The target is YtxJ, a redox-active protein of the bacillithiol system from Bacteroidota, and the binder is a 124-residue nanobody.

Target sequence: MNWKHLTTLDELEQAREQSFNHPVLFFKHSTTCSISRTALDRLERNWATGQVPDLEAFFIDLKRFRDVSNAVAEQMGVAHESPQAIVIQQGKVVYHASHFSIDWSDLLRAARTGVKN

Starting nanobody: QVQLQESGGGLVQAGGSLRLSCAASGRTSGLYIVGWFRQAPGKEREFVATVSWRGGSTVYADFVKGRFTLSRDNAKNMVYLQMNSLKPEDTAVYYCGALLLVDEDDEDDLDVYWGQGTQVTVSS

Folding the sequences together gives this model.
């Protein structure tokens, strides 16, 4: 898994710009939350199987970079939760899910089609 | 601390139905999300259905939509999973799982609790 870590608002803007070239995933992780660790581990294992589209993945440590996490909620119009996965294409949200409902198959389908499931 | 006790598992033929029950006890005031998960041999535990404890909204995994129905009784701290049109692929240990707020002021700090699981076996 080749996560790109978002630590600044400039990096977030650059990541959003990339969504016009390919789908982009934002994953919000809480380092103090065991369910967030479980969700992260599941995503990484599915990525390792090689069933990944041209999706670019960005990681947000929300305990350290709260301003980036808040900006994602404001700019994407998705209420903050953690763990949370958000996929965008062409600046528009095509998938979001939180906690237990984060599902690799649904995420992958939305990233491939650009259609909200 | 919360304890979760599942019941209702068993052996059923394909096309049949089962109803799973989960009883929550202990410090239930902090319940945030409660739901059902399953783990087949050699596979990871996977999400089946959850309910937001305060708001009552439900989320279903795509593979169970239309066949399983989650319901709850907050007064009794019970969560139910009605499983219809069962398939051999549904064979797994089914776990009740819950997220609890560790600190009411930090929704990013959640603990997870699991029940012991109940076996569901669907024969062809």

The site consists mostly of target loops, carrying Ser30 to Ser34, Leu62 and Lys63, His80 to Ser82, and His99 to Ser101. Helices contribute Ile35 and several charged residues. The starting nanobody surrounds target Phe100 with largely hydrophobic side chains, while acidic residues in its third binding loop, CDR3, pair with target Lys63 and Arg66.

All structures and binding outcomes here are computed predictions, not measurements. Numbering runs sequentially along each chain rather than by an antibody scheme. Each mutant is compared with the parent, the best design so far.

## Mutant 1: L110I

Binder Leu110, in CDR3, only grazes target Cys33, Ser34, Ser82 and His99. If L110I is applied, binding is predicted to go down, so the parent stays. The mutant has no reliable modelled pose, which leaves the cause uncertain, though isoleucine's branching near the backbone may suit the loop poorly.

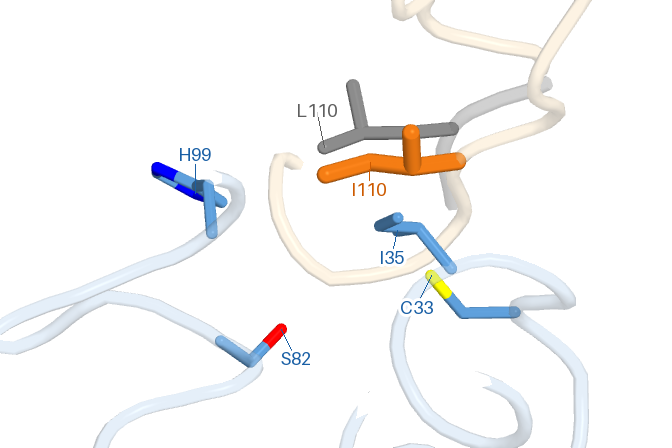
L110I beside target Cys33, Ile35, Ser82 and His99, with the old side chain gray, the new one orange and target residues blue. Each close-up shows one of several predicted models, with close polar atoms joined by dashes; only those that persist from model to model count as bonds in the text.

## Mutant 2: L110K

The same loosely engaged Leu110 becomes lysine. L110K is classified as affinity-enhancing in the prediction and is carried forward. Lys110 rests against target Cys33, forms a main-chain hydrogen bond with Ser34, and bonds to both the backbone and side chain of Ser82. A long side chain with a polar tip probably suits this serine-lined spot. Elsewhere, binder Tyr32 gains a hydrogen bond to target Glu81, and binder Asp109 meets target Thr32.

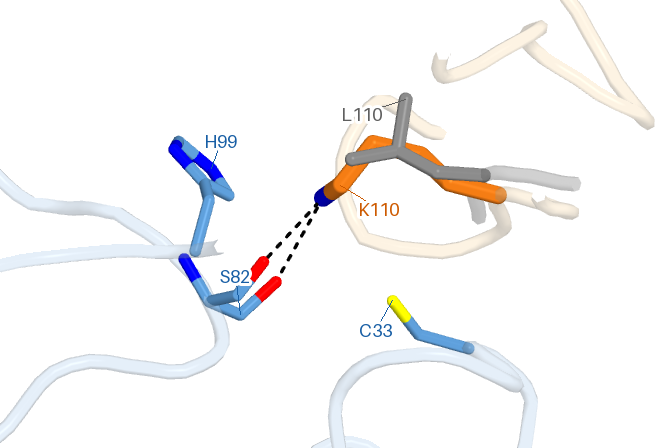
L110K with target Cys33, Ser82 and His99.

## Mutant 3: Y32F+L99A+D111P

Tyr32 in CDR1 hydrogen-bonds to target Glu81. In CDR3, Leu99 lies against target Ile35, His99 and Phe100, and Asp111 brushes target Ser34. The predicted interface after Y32F+L99A+D111P is far less stable, and the parent stays. No dependable pose emerges. A lost hydroxyl, reduced hydrophobic bulk or a stiffened backbone could each contribute.

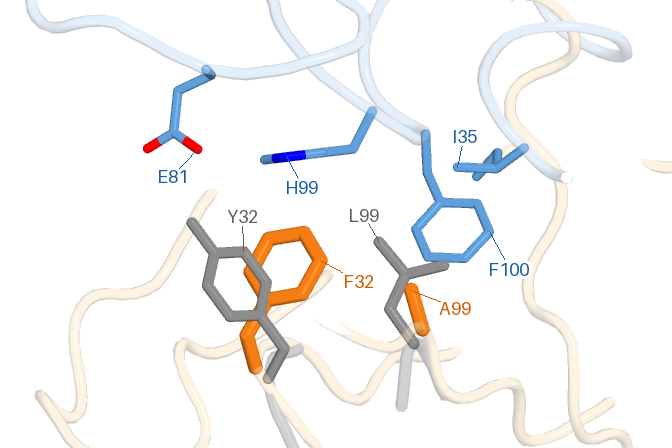
Y32F and L99A laid onto the parent's pose, with target Ile35, Glu81, His99 and Phe100.

## Mutant 4: I33L

Ile33 in CDR1 sits against target His99 and Phe100. Basically, I33L leaves predicted binding about where it is, and is not kept. Leucine touches the same residues, suggesting that either shape of this hydrophobic side chain fits.

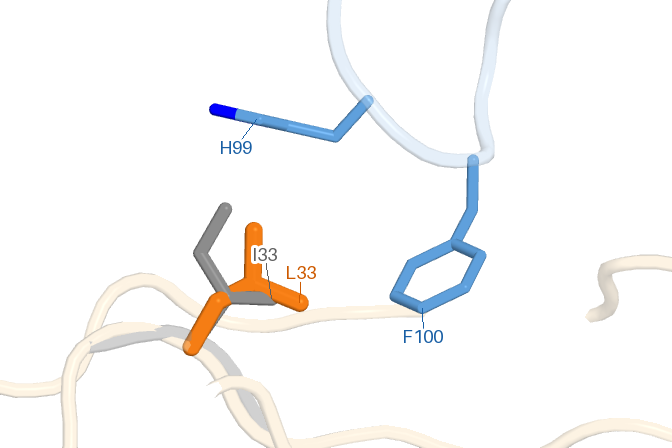
I33L with target His99 and Phe100.

## Mutant 5: D109S

Asp109 in CDR3 leans on target Thr32. Following D109S, the nanobody is expected to bind more tightly, and it becomes the parent. Ser109 hydrogen-bonds to Thr32, and neighbouring binder Asp108 gains packing against target His80. The small hydroxyl probably makes a better partner for threonine here, and it may also ease repulsion within a very acidic loop.

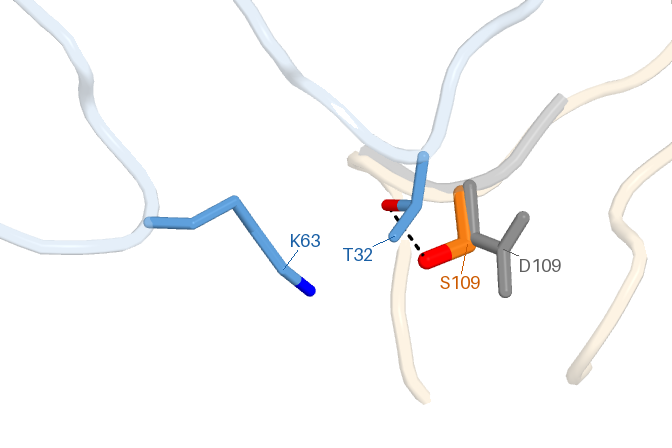
D109S with target Thr32 and Lys63.

## Mutant 6: I33T+E107D+D111Y

Binder Ile33 contacts target His99 and Phe100. In CDR3, Glu107 skims target His80 and Ser82, and Asp111 skims target Ser34. I33T+E107D+D111Y is predicted to render the nanobody a far weaker binder and is dropped. Thr33 keeps Phe100 but loses His99, which binder Tyr32 now touches. Asp107 and Tyr111 remain peripheral. Poorer hydrophobic packing at position 33 is plausible, but the three effects cannot be separated.

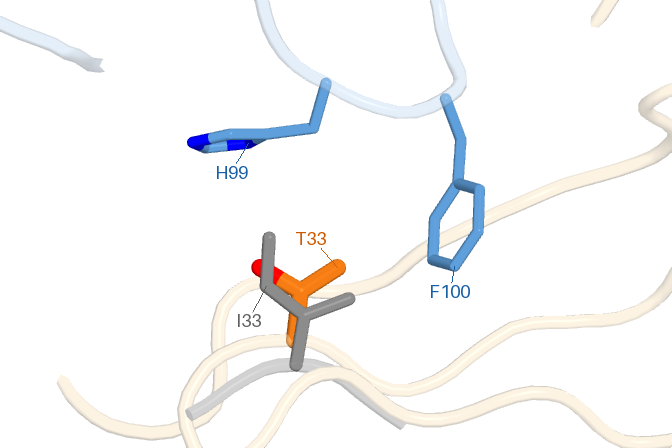
I33T with target His99 and Phe100.

## Mutant 7: S52Y

Ser52 in CDR2 has no lasting contact with the target. If S52Y is applied, predicted binding stays roughly flat, and the parent is retained. Tyr52 packs against target Glu81 and His99 and hydrogen-bonds to the latter. These contacts look useful and do not explain the lack of gain.

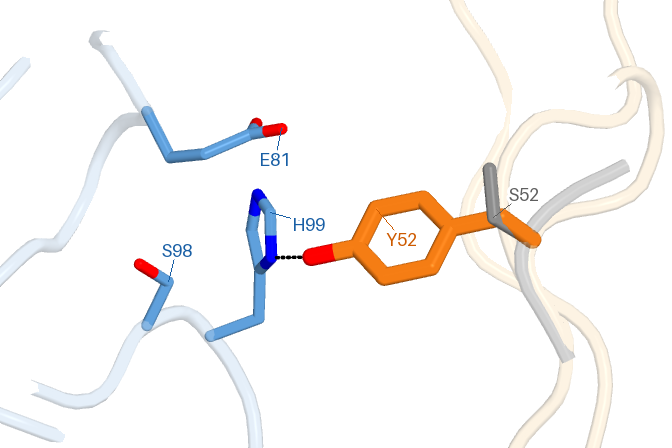
S52Y with target Glu81, Ser98 and His99.

## Mutant 8: L99M

Binder Leu99 nestles against target Ile35, His99 and Phe100. The prediction classes L99M as affinity-reducing, so leucine stays. Methionine reaches the same partners, so the contacts alone give no explanation. Its more flexible chain may cost more to hold in place.

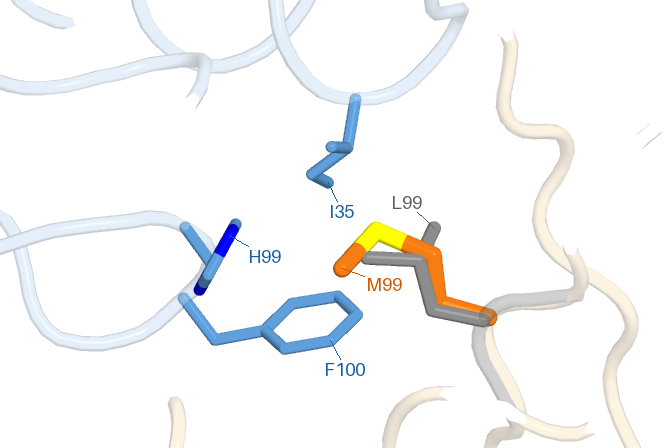
L99M with target Ile35, His99 and Phe100.

## Mutant 9: L99I

Binder Leu99, on that same patch, now becomes its isomer. The modelled interface after L99I is less stable, and the parent stays. Ile99 keeps leucine's partners, but binder Ile33 loses target Phe100, and binder Val112 loses its backbone hydrogen bond to target Ser34. Binder Asp111 gains a bond to Ser34. Moving the branch point seems to unsettle the neighbours.

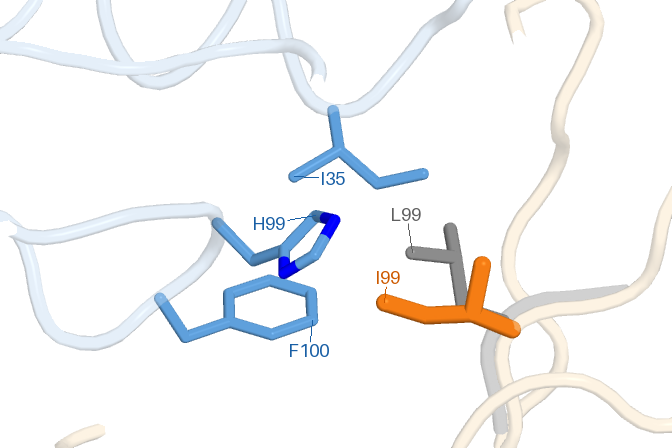
L99I with target Ile35, His99 and Phe100.

## Mutant 10: S109G

Binder Ser109 hydrogen-bonds to target Thr32. In short, S109G pushes predicted binding downward and is discarded. Glycine still bonds to Thr32, but through its backbone. Since serine outperforms both aspartate and glycine, its hydroxyl probably matters, and glycine may also loosen the loop.

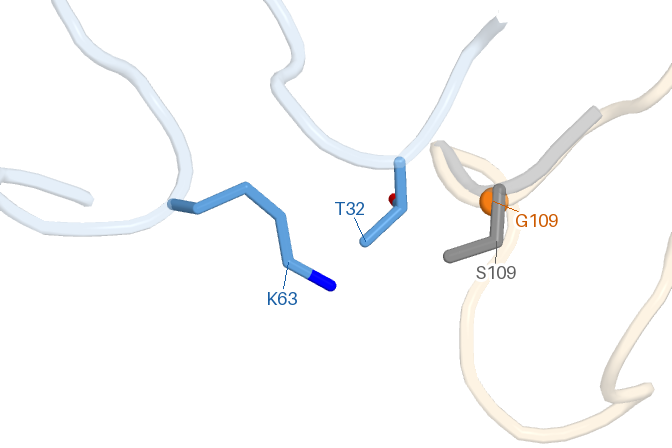
S109G with target Thr32 and Lys63.

## Mutant 11: G30S+S52Y+V112I

Neither Gly30 in CDR1 nor Ser52 in CDR2 steadily touches the target. Val112 in CDR3 contacts target Ile35 and Phe100 and bonds through its backbone to Ser34. Following G30S+S52Y+V112I, the nanobody is predicted to bind more tightly, and all three substitutions are carried forward.

Binder Ser30 makes no steady contact, Tyr52 packs against and hydrogen-bonds to target His99, and Ile112 keeps valine's contacts. Binder Leu99 now packs only against target Ile35. S52Y alone is neutral on the same parent, so the gain presumably involves the other substitutions or their combination. Fuller packing by Ile112 is one untested possibility.

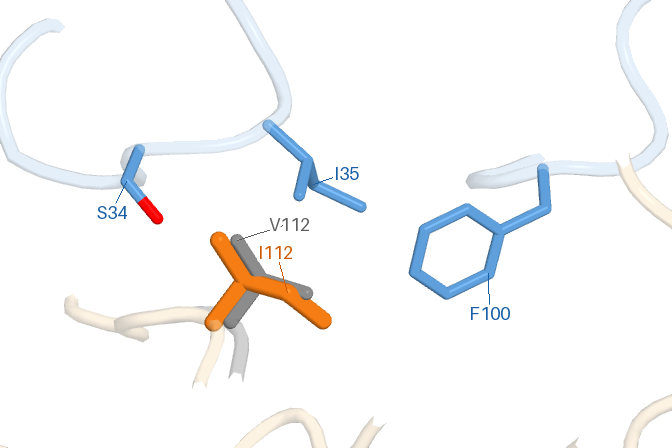
V112I with target Ser34, Ile35 and Phe100.

## Mutant 12: Y32H+L99T+D106A

Binder Tyr32 bonds to target Glu81, Leu99 touches target Ile35, and Asp106 in CDR3 forms a salt bridge with target Lys63. Y32H+L99T+D106A is expected to make the nanobody far less potent at binding, so the parent stays. The mutant cannot be placed reliably. Alanine cannot form the salt bridge and threonine offers less hydrophobic surface, but no single substitution can be blamed.

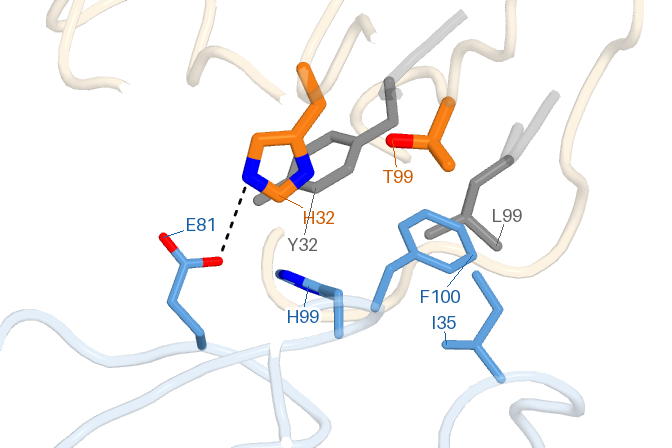
L99T and Y32H with target Ile35, Glu81, His99 and Phe100.

## Mutant 13: L100I

Binder Leu100, in CDR3, has no persistent target partner. If L100I is applied, computed binding stays about level, and the parent is unchanged. Isoleucine finds no partner either, which probably explains why this position tolerates a swap that neighbouring position 99 does not.

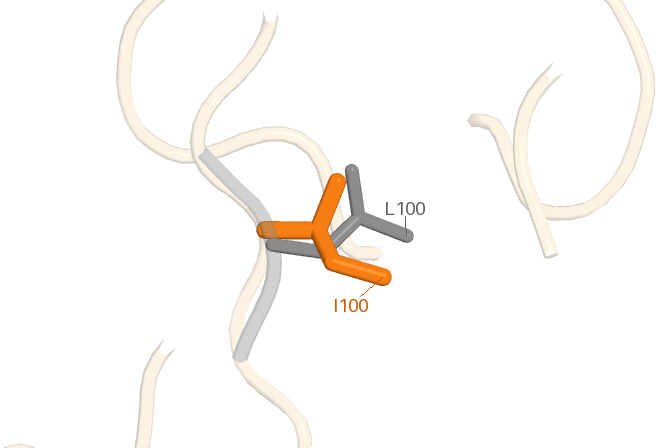
L100I, with no target residue near enough to draw.

## Mutant 14: Y52D+L99I+S109P

Binder Tyr52 engages target His99, Leu99 touches target Ile35, and Ser109 now hydrogen-bonds to target Thr32 and Lys63. Y52D+L99I+S109P is classified as strongly affinity-reducing in the prediction and is dropped. There is no trustworthy pose to inspect. L99I is unfavorable alone on an earlier parent, and losing the aromatic ring and the serine hydroxyl may add to the cost.

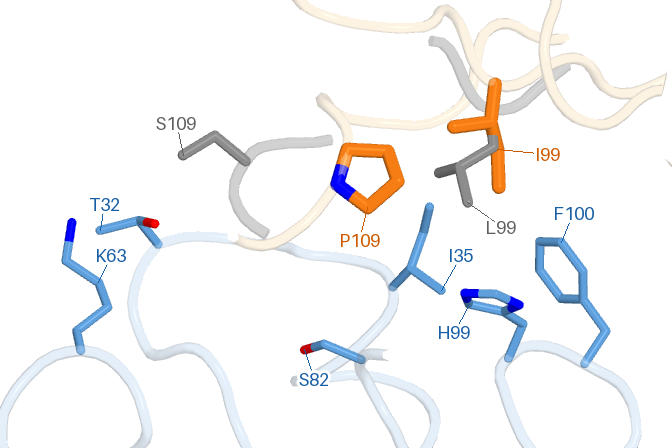
L99I and S109P with target Thr32, Ile35, Lys63, Ser82, His99 and Phe100.

## Mutant 15: E107P

Binder Glu107 makes only glancing contact with target His80. The modelled interface after E107P is about as stable as before, and glutamate stays. Proline has no steady target contact, suggesting that this side chain contributes little and that the loop tolerates rigidity here.

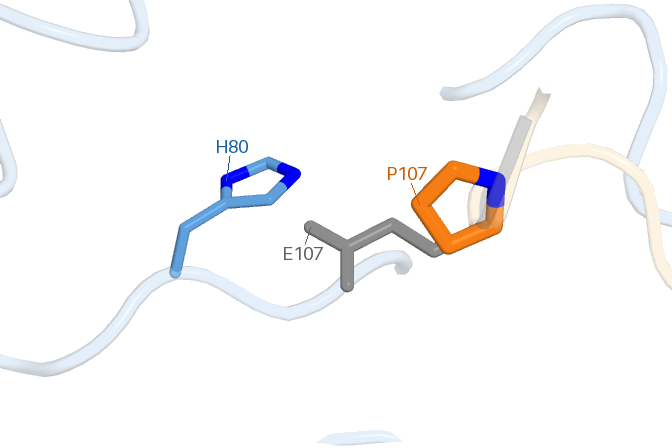
E107P with target His80.

## Mutant 16: K110N

Binder Lys110 pairs its backbone with those of target Thr32 and Ser34, rests on Cys33 and hydrogen-bonds to Ser82. K110N is predicted to render the nanobody a weaker binder, so lysine stays. Asparagine retains the backbone pairing and Cys33 contact and adds bonding to Ser34, but loses Ser82. It is probably too short, which suggests that reach matters along with polarity.

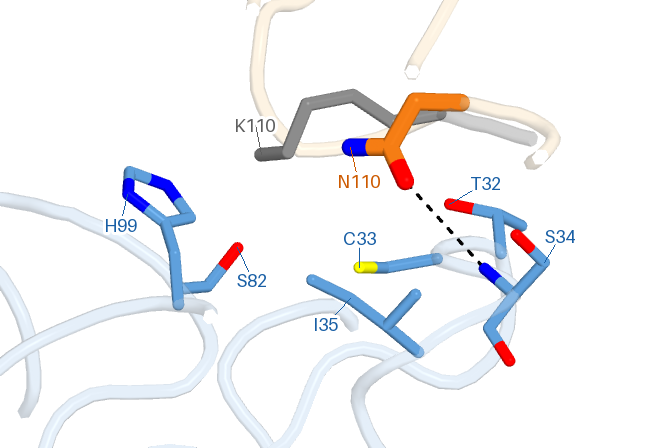
K110N with target Thr32, Cys33, Ser34, Ile35, Ser82 and His99.

## What the predictions favor

The best design is mutant 11, which carries G30S+S52Y+D109S+L110K+V112I relative to the start. It is predicted to bind far better than the starting nanobody, with a confidently modelled interface.

Final nanobody: QVQLQESGGGLVQAGGSLRLSCAASGRTSSLYIVGWFRQAPGKEREFVATVYWRGGSTVYADFVKGRFTLSRDNAKNMVYLQMNSLKPEDTAVYYCGALLLVDEDDEDSKDIYWGQGTQVTVSS

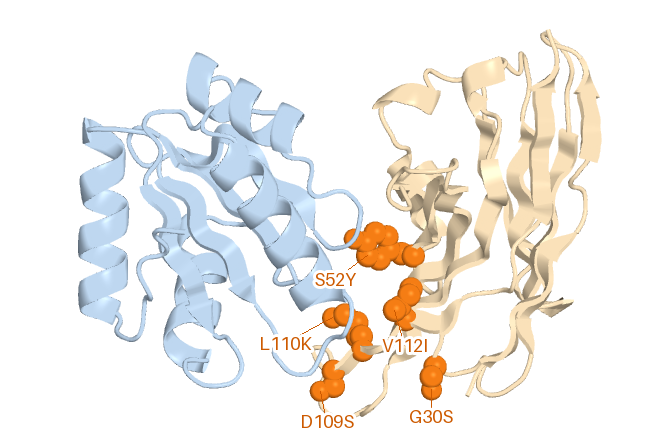
The final complex, with the target pale blue, the binder pale orange and side chains that differ from the start as orange spheres.

The predictions favor hydrophobic cover over target Ile35, His99 and Phe100, supplied by binder Ile33, Phe37, Phe47, Tyr52, Leu99 and Ile112. Position 33 also accepts leucine, whereas position 99 prefers leucine even to methionine or isoleucine.

The polar loops favor well-placed hydrogen bonds: a small hydroxyl at binder position 109 for target Thr32, and a long lysine at 110 for target Ser82. Binder Tyr32 bonds to target Glu81. Salt bridges join binder Asp106 to target Lys63, binder Asp108 to target Arg66, and framework Glu44 to target Arg42 and Arg45, although none of these four binder positions is tested alone.

The predictions argue against isoleucine or asparagine at binder position 110, glycine at 109, and changing several established contacts to different chemistry at once. The substitutions tried at the peripheral binder positions 100 and 107 make little difference on their own.